The site on the cyanobacterial XisI protein posed a problem of mixed chemistry: aromatic and aliphatic side chains lay among glutamates and arginines, so a binder had to cover greasy surface while accommodating charges that are costly to take out of water. The binder was an antibody Fv. All structures and binding effects described here were predicted by a model, and none should be taken as a laboratory result.

Target sequence: MDRLEQYRTEICTVFNQYLKDLPSKEQNETIAICDEKTDNYLLMNVGWNGYQRQHGIFFHLRIIEEKIHIEWNGTEEIVENLIEQGIPESAFIPAFRHPDFRAELAIV

Starting Fv: VH: QVQLVQSGAEVKKPGASVKVSCKASGYTISVGHIQWVRQAPGQGLEWMGEILLMFGLIEYTENFKDRVTMTRDTSTSTVYMELSSLRSEDTAVYYCARESNGFQHFRMLDVWGQGTLVTVSS VL: DIQMTQSPSSLSASVGDRVTITCGASENVDNYLNWYQQKPGKAPKLLIYGALNLEDGVPSRFSGSGSGTDFTLTISSLQPEDFATYYCQNALGHPWTFGQGTKVEIK

A model of the two together, with the target as the first chain:
Amino acid sequence: MDRLEQYRTEICTVFNQYLKDLPSKEQNETIAICDEKTDNYLLMNVGWNGYQRQHGIFFHLRIIEEKIHIEWNGTEEIVENLIEQGIPESAFIPAFRHPDFRAELAIV
Amino acid sequence: QVQLVQSGAEVKKPGASVKVSCKASGYTISVGHIQWVRQAPGQGLEWMGEILLMFGLIEYTENFKDRVTMTRDTSTSTVYMELSSLRSEDTAVYYCARESNGFQHFRMLDVWGQGTLVTVSS
Amino acid sequence: DIQMTQSPSSLSASVGDRVTITCGASENVDNYLNWYQQKPGKAPKLLIYGALNLEDGVPSRFSGSGSGTDFTLTISSLQPEDFATYYCQNALGHPWTFGQGTKVEIK
């Protein structure tokens, strides 16, 4: 299995396990969306908290040039579990930060 | 349960340095930010800066950038904040806090350390 | 930097009272505004994020409202455990800034 196929498989496996481990909420549903055609992997909430609408994406990964871009990280469990399954930390890009701020600042 | 446990209280003289530790328990790796916030006695909260733990990315406020250093040890899930050239007005409780992210790009501090009192006196 | 101004600085109230605390931002922060509760000798505790959203485990008597520059925290029926200091926080961008705090005391 090449690296791209490994990432796709591991992400969706970890998503499915995450959903299995979630506490059940009667008015709220968590949905996983795995789209290998565009390499977009999403978790979203759909439901209600009382009368307040709960609707939105809270986690988003993209695979770009064999790197896993963290577009939004609303739950650290997913990335932690991917690393535990053998994906190296170097594979991840903090894409939720502006590109100019994705490396440690060097003191000149 | 995710917890942040900070090092104990410290008494320092003006001009010295202090290094406060903040150890995460209940998880081994964090890809979110750890924030540092201080509170002088009887005063409000002042943000000092952040470290993005897994990536080692750091930002300090302008007020502290010349005196503060934040580092990490990913093997122990620990972050450190070191403040140098201490003054009496640096007497405060220093908190670390975990940033949690939500839908619509919300950012919030959902887990706080117990705080570390640093007293700067002659 | 975005300055956050809370009103009032302190208030006295009785158990069962409706309490309202306001927070004004010097610039538009949309809905990127958090509220924290802090009891003496304790770390702050997140109550509300994104102006409106109640954190898990926070009682429903707490609510947030507002957007832009004007925000309100409401406690519909004050309980003994709610006597604390409350802080709003700009969460739009760095630097993160906090209001000066509102102390809610027993009357």

Numbering runs sequentially along each chain and follows no antibody scheme. Binder residues are marked heavy or light, and all others belong to the target. Each step was made on the current lead, initially the starting Fv, and compared with it.

Step 1 combined heavy I29F, L52F, F55L and R98V. Heavy Ile29 had rested on Ile83, heavy Leu52 on Phe96, and heavy Phe55 on Ile70, Phe92 and Pro94, while heavy Arg98 grazed Glu76. The variant scored below the start and was dropped. It could not be placed reliably on the target, so no contact could be blamed.

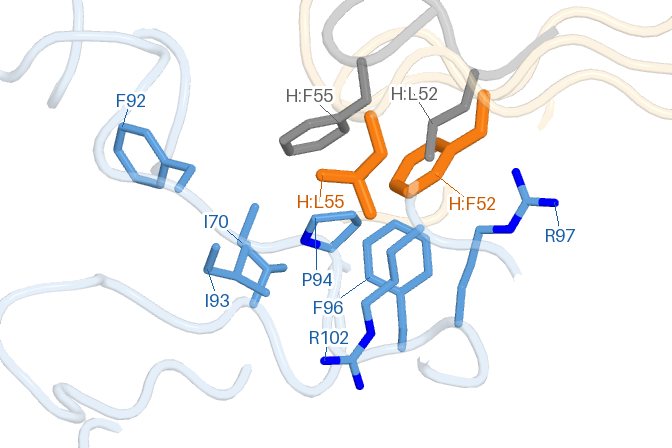
Heavy F55L and L52F, overlaid on the earlier pose near Ile70, Phe92, Pro94 and Phe96, with old side chains gray, new ones orange and target residues blue. Only one of the repeated predictions is pictured each time, with dashes for its possible hydrogen bonds; some don't hold up in repeat predictions, and the text doesn't count them.

Step 2 made heavy F106N in CDR-H3, where the phenylalanine had only brushed Trp72. The mutation was predicted to be tolerated, with no real gain, and was not kept. Asparagine brushed Trp72 too, suggesting that the ring had contributed little. Heavy Ile29 lost its contact with Ile83 at no evident cost.

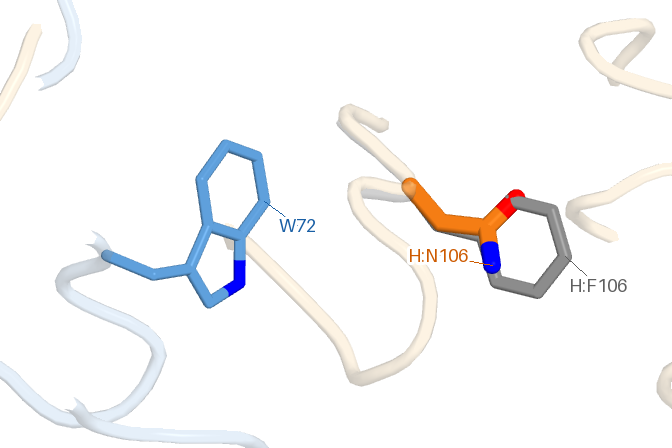
Heavy F106N beside target Trp72.

Step 3 tried light H94L, at a CDR-L3 histidine with no lasting target contact. It scored about level with the current lead, which stayed. Leucine did not engage the target either. Elsewhere, heavy His33 gained a hydrogen bond to Arg97 and heavy Phe103 met Phe58, without apparent benefit.

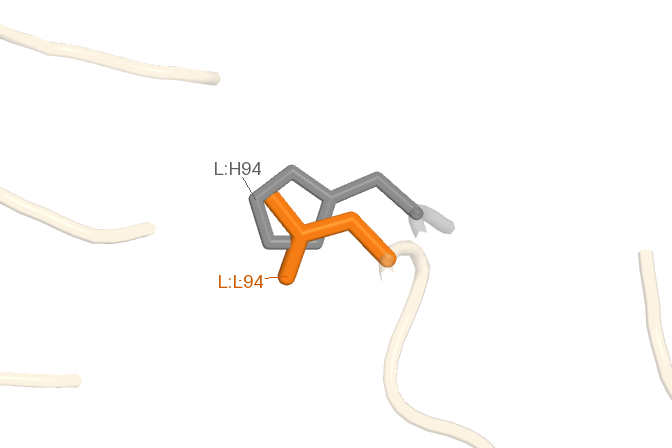
Light H94L, with no target residue near enough to draw.

Step 4 introduced heavy H33V in CDR-H1, where the histidine had skimmed Phe96 and Arg97. The modelled interaction got stronger, and the variant became the current lead. Valine itself only grazed Glu76 and Arg97, but heavy Glu50 now formed a salt bridge with Arg97, heavy Leu52 lay against that arginine, and heavy Leu57 traded Ala103 for Phe101. The smaller side chain may have let its neighbours settle around Arg97, outweighing the lost contact of heavy Ile29 with Ile83 and the lost hydrogen bond from heavy Ser30 to Glu76.

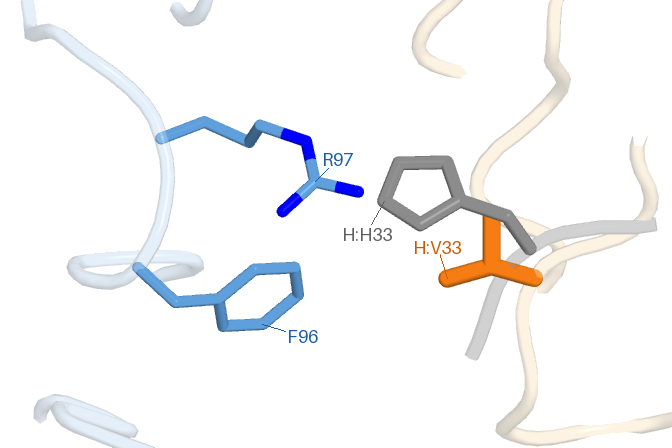
Heavy H33V with target Phe96 and Arg97.

Step 5 made heavy S30R, replacing a serine that scarcely reached Glu80. The variant was superior by the score and was carried forward. Arginine formed salt bridges with Glu80 and Glu89 and leaned on Ile83, while the backbone of light Leu52 gained a hydrogen bond to Gln52. A long aliphatic stem with a positive tip probably suited this patch, where two acids adjoined a hydrophobic residue.

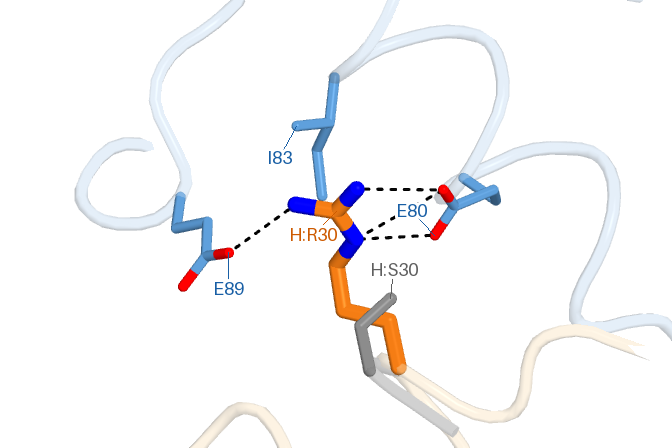
Heavy S30R among target Glu80, Ile83 and Glu89.

Step 6 brought together heavy Y27D, R30P, F103L and F106Y. Heavy Arg30 had held Glu80, Glu89 and Ile83, and heavy Phe103 had covered target Gly56, while heavy Tyr27 and heavy Phe106 grazed Glu76 and Trp72 respectively. The combination was predicted to be severely damaging and was discarded. Proline kept only a faint touch on Glu80 and aspartate made no stable contact, although leucine added Phe58 and tyrosine still grazed Trp72. Losing the salt bridges was a likely cause, but proline's backbone constraint or the added acid could also have mattered.

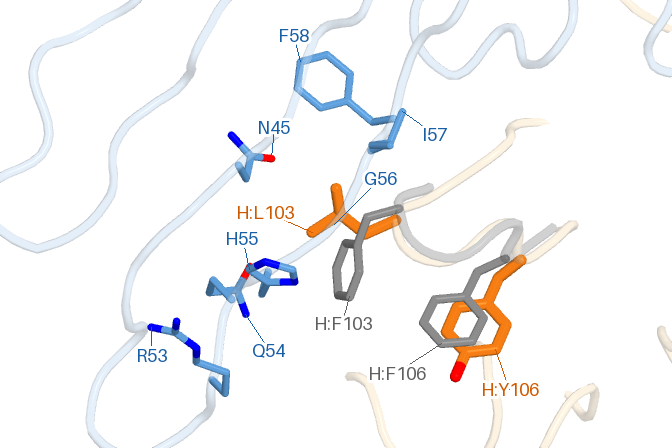
Heavy F103L and F106Y near target His55, Gly56, Ile57 and Phe58.

Step 7 tested heavy L52I, F55R, G56E and F103Y. Heavy Leu52 had touched Phe96 and Arg97, and heavy Phe55 had sat among Ile70, Phe92, Ile93, Pro94 and Leu105. Heavy Gly56 had no regular partner, and heavy Phe103 lay on target Gly56. The modelled interaction got weaker, so the current lead stood. Isoleucine added Pro94, tyrosine moved to Phe58, and glutamate stayed unengaged. Arginine kept Leu105 but otherwise turned to hydrogen bonding with Glu89 and the backbone of Ser90 and Phe92, which perhaps failed to repay the ring's lost hydrophobic burial.

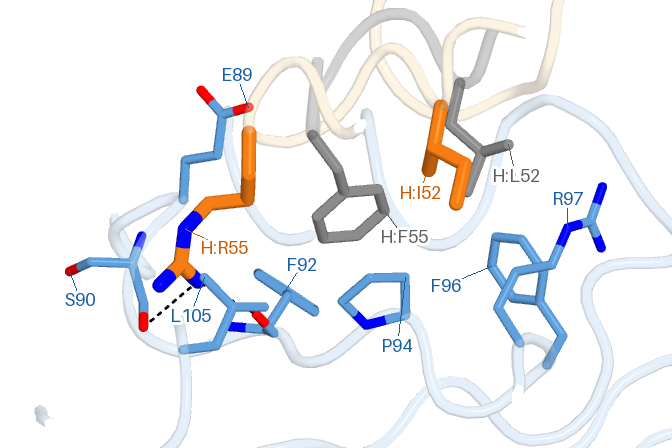
Heavy F55R and L52I with target Glu89, Ser90, Phe92, Pro94 and Phe96.

Step 8 made heavy M54N in CDR-H2, where methionine had lain against Ile83, Glu89 and Phe92. It scored far below the current lead and was rejected. No dependable pose emerged, but a short polar amide was plausibly a poor substitute for a flexible nonpolar chain on this largely greasy surface.

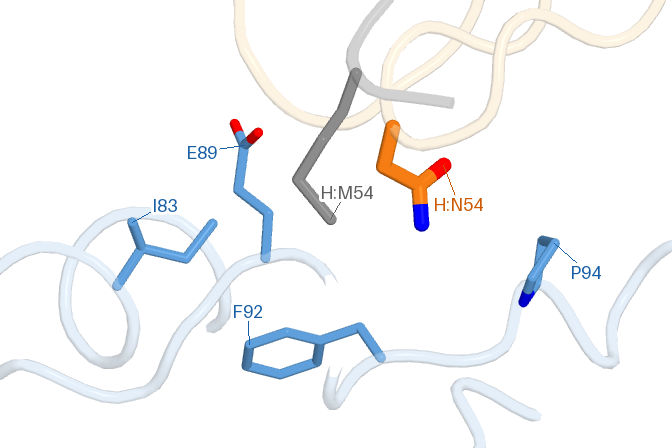
Heavy M54N with target Ile83, Glu89, Phe92 and Pro94.

Step 9 combined heavy G32S, F55W, N101H and F103P. Heavy Gly32 had grazed Glu76, heavy Phe55 had occupied the hydrophobic patch around Phe92, and heavy Phe103 had covered target Gly56. Heavy Asn101 had rested on Trp72 and hydrogen bonded to the Asn73 backbone. The set was predicted to be advantageous and gave the new current lead.

Tryptophan extended to Phe96 and hydrogen bonded to the Phe92 backbone, as an indole can and a phenyl ring cannot. Histidine preserved the asparagine's contacts while adding packing against Asn73 and Phe96. Proline met target Gly56 and Phe58, and serine had no stable partner. Heavy Val33 also reached Phe96 and heavy Arg98 paired with Glu76, though some CDR-H2 packing was lost. Fuller enclosure of Phe96 may have helped, but no mutation could be credited alone.

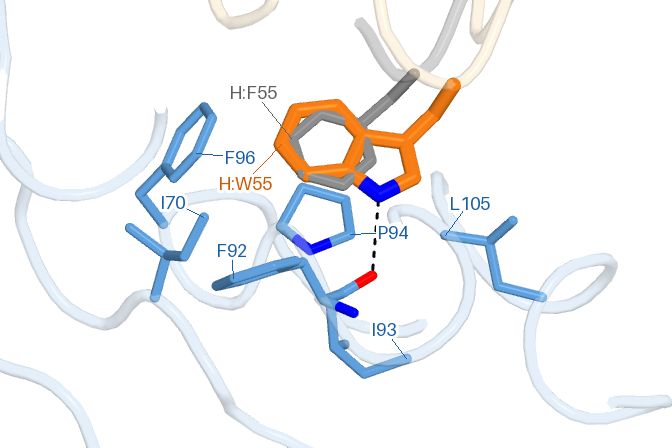
Heavy F55W among target Ile70, Phe92, Pro94, Phe96 and Leu105.

Step 10 applied heavy R30H, R98Y, E99Y and R107T. Salt bridges had linked heavy Arg30 to Glu80 and Glu89, heavy Arg98 to Glu76, and heavy Glu99 to Arg97. Heavy Arg107 had lain on Trp72, close to the like charge of Arg97. The modelled interaction became much weaker, and the variant was set aside. Histidine still hydrogen bonded to Glu80 and Glu89, but the other new residues lost hold of the target. The pose shifted, and heavy His101 left Trp72 and Asn73. Removing so much charge pairing at once was the probable cause.

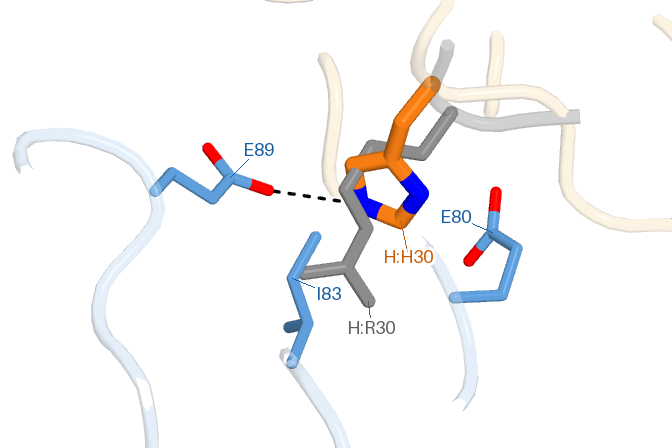
Heavy R30H with target Glu80, Ile83 and Glu89.

Step 11 made heavy T28S, L52V, E99D and P103F. Heavy Thr28 had touched Glu80, heavy Leu52 Phe96, and heavy Pro103 target Gly56 and Phe58, while heavy Glu99 paired with Arg97. The result was far inferior by the score and was not retained. Serine added a hydrogen bond to Glu80 and valine reached Arg97, but phenylalanine merely skimmed His55, Ile57 and Phe58. Aspartate lost the salt bridge despite keeping the charge, suggesting that it was too short, and this likely contributed to the decline.

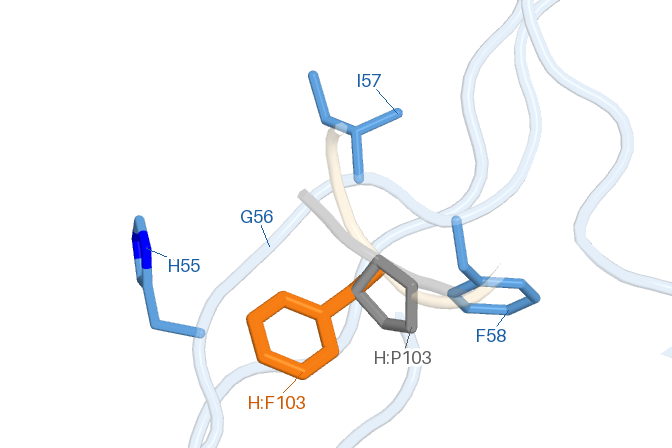
Heavy P103F beside target His55, Gly56, Ile57 and Phe58.

Step 12 consisted of heavy E99N alone, replacing the CDR-H3 partner of Arg97. It was predicted to be highly damaging, and the glutamate stayed. Asparagine made no lasting contact, and the bridge from heavy Glu50 to Arg97 disappeared as well. Heavy Glu99 therefore seemed to hold Arg97 in place within a wider charge network.

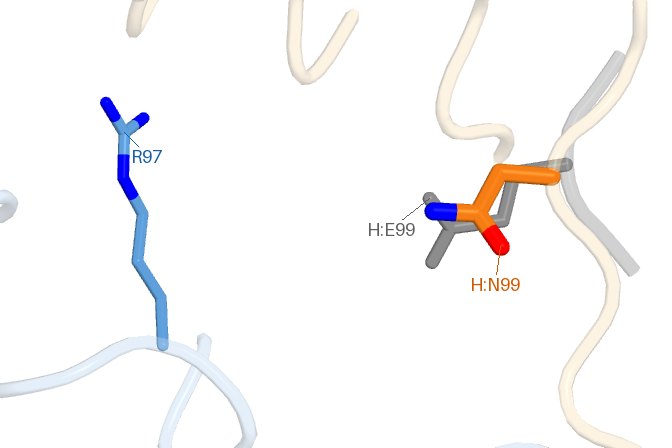
Heavy E99N and target Arg97.

Step 13 grouped heavy Y27L, V33F, L52P and L57M. Heavy Tyr27 had grazed Glu76, heavy Val33 and heavy Leu52 had pressed on Phe96, and heavy Leu57 had lain along Arg102, Glu104 and Leu105. The variant scored far below the current lead and went no further. Leucine still grazed Glu76, phenylalanine covered Phe96 and Arg97, and methionine spread over Pro94, Arg97, Phe101 and Arg102. Proline lost contact and may have distorted CDR-H2, though renewed bulk beside Arg97 was another possible cause.

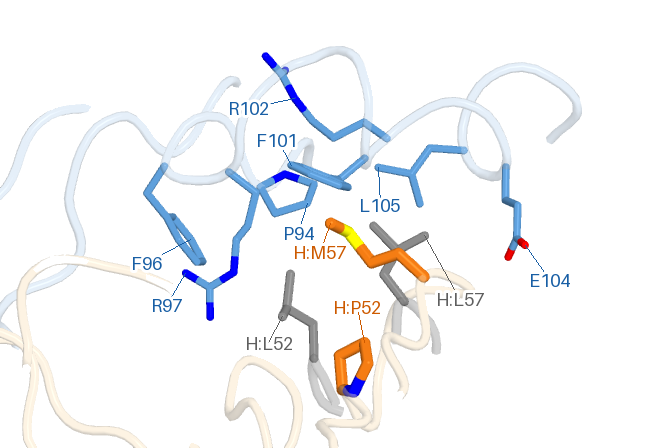
Heavy L57M and L52P near target Pro94, Phe96, Arg97, Phe101 and Arg102.

Step 14 joined heavy T28S, I29F, F106N and R107I. Heavy Thr28 had rested on Glu80, heavy Ile29 no longer had a stable partner, heavy Phe106 had brushed Trp72, and heavy Arg107 had lain on Trp72 near Arg97. This variant scored above the current lead and replaced it. Serine added a hydrogen bond to Glu80, and isoleucine kept the Trp72 contact without placing a positive charge beside Arg97. Phenylalanine made no lasting contact, and asparagine stayed marginal. Relief of repulsion and the new hydrogen bond were both plausible reasons, but neither was tested alone.

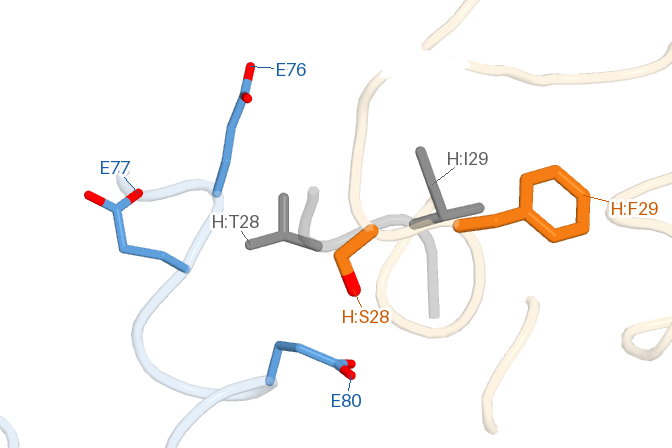
Heavy T28S and I29F near target Glu76, Glu77 and Glu80.

Step 15 made heavy H101D, where histidine had contacted Trp72, Asn73 and Phe96 and hydrogen bonded to the Asn73 backbone. The modelled interaction weakened, and histidine was retained. Aspartate still touched Trp72 and Asn73 but lost Phe96 and the hydrogen bond. Asparagine and histidine side chains can both donate such a bond, whereas a carboxylate cannot, which likely explained part of the difference.

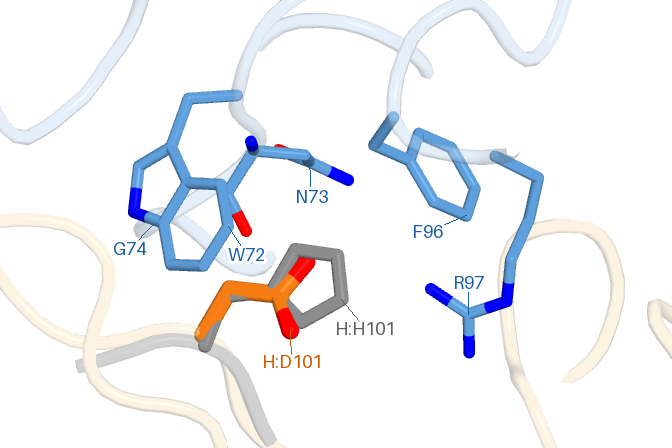
Heavy H101D with target Trp72, Asn73 and Phe96.

Step 16 tried heavy E50I, L52Y, L57I and R98K. Heavy Glu50 had paired with Arg97 and heavy Arg98 with Glu76. Heavy Leu52 had covered Pro94 and Phe96, and heavy Leu57 had met Arg102, Glu104 and Leu105. The design was inferior by the score and was dropped. Lysine preserved its salt bridge, and tyrosine gave up Pro94 while hydrogen bonding to Arg97. That bond perhaps could not replace the charge pair missing at heavy Ile50. Heavy Ile57 also lost Glu104, and the hydrogen bonds of heavy Ser28 and heavy His101 vanished, so the cause remained uncertain.

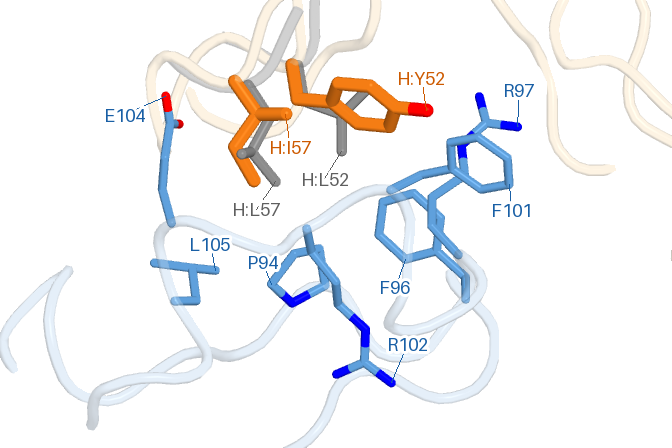
Heavy L57I and L52Y with target Phe96, Arg97, Arg102 and Leu105.

Step 17 combined heavy G56W, E99K, N106M and I107L. Heavy Gly56 had no regular partner and heavy Glu99 had bridged to Arg97, while heavy Asn106 brushed Trp72 and heavy Ile107 rested on it. The modelled interaction got much weaker, leaving the current lead in place. Tryptophan, methionine and leucine behaved much like their predecessors, but lysine lost the bridge. Charge reversal near Arg97 was the likeliest cause, in keeping with step 12.

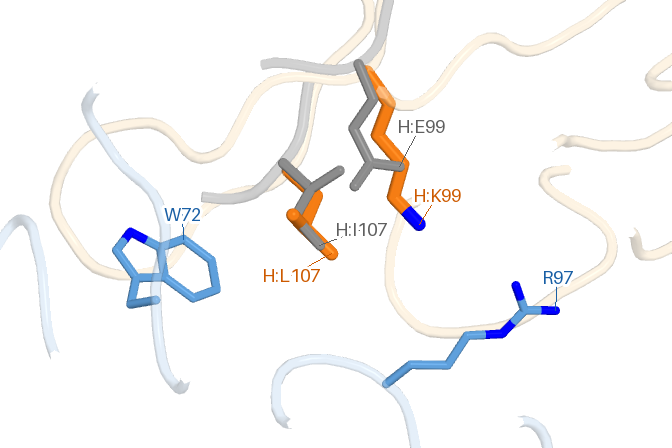
Heavy I107L and E99K with target Trp72 and Arg97.

Step 18 made heavy M54L, at a methionine then touching Glu89 and Phe92. It was predicted to be tolerated, scoring about the same, and was not adopted. Leucine kept Glu89 and exchanged Phe92 for Ile83. Set beside the asparagine of step 8, this suggested that nonpolar bulk mattered more here than exact shape.

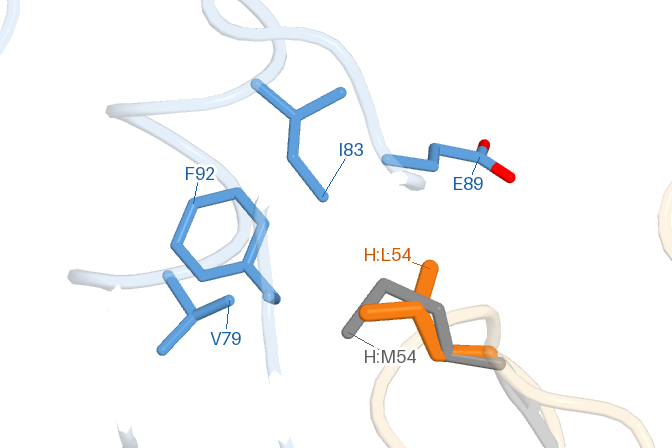
Heavy M54L among target Val79, Ile83, Glu89 and Phe92.

The best design was the one from step 14, which scored far above the start and had a confidently predicted interface. It carried heavy T28S, I29F, S30R, G32S, H33V, F55W, N101H, F103P, F106N and R107I, with the light chain unchanged.

Final Fv: VH: QVQLVQSGAEVKKPGASVKVSCKASGYSFRVSVIQWVRQAPGQGLEWMGEILLMWGLIEYTENFKDRVTMTRDTSTSTVYMELSSLRSEDTAVYYCARESHGPQHNIMLDVWGQGTLVTVSS VL: DIQMTQSPSSLSASVGDRVTITCGASENVDNYLNWYQQKPGKAPKLLIYGALNLEDGVPSRFSGSGSGTDFTLTISSLQPEDFATYYCQNALGHPWTFGQGTKVEIK

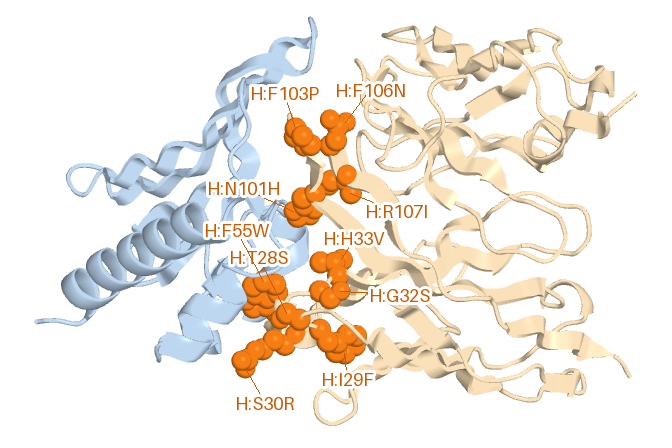
The whole final complex, with the target pale blue, the binder pale orange and side chains that differ from the start as orange spheres.

The predictions favored an interface carried by the heavy chain, with charges matched to the target's. The clearest preferences were glutamate at heavy 99, facing Arg97 alongside heavy Glu50, and arginine at heavy 30, spanning Glu80 and Glu89. Heavy Arg98 paired with Glu76, and heavy Ser28 hydrogen bonded to Glu80. For the greasy surface, the predictions favored a compact valine at heavy 33 and methionine or leucine at heavy 54, with a hydrogen bond donor at heavy 101 for the Asn73 backbone. Tryptophan at heavy 55 by Phe92, leucines at heavy 52 and 57 by Phe96 and Leu105, and isoleucine at heavy 107 on Trp72 were supported only by grouped mutations.

The predictions argued against neutralizing heavy Glu99, and probably against shortening it or reversing its charge. They also disfavored a short polar residue at heavy 54, an acid at heavy 101 and, less certainly, proline at heavy 30 or 52 or loss of the ring at heavy 55. Overall, they favored nonpolar cover over the target's hydrophobic patches, bordered by opposite charges long enough to reach their partners.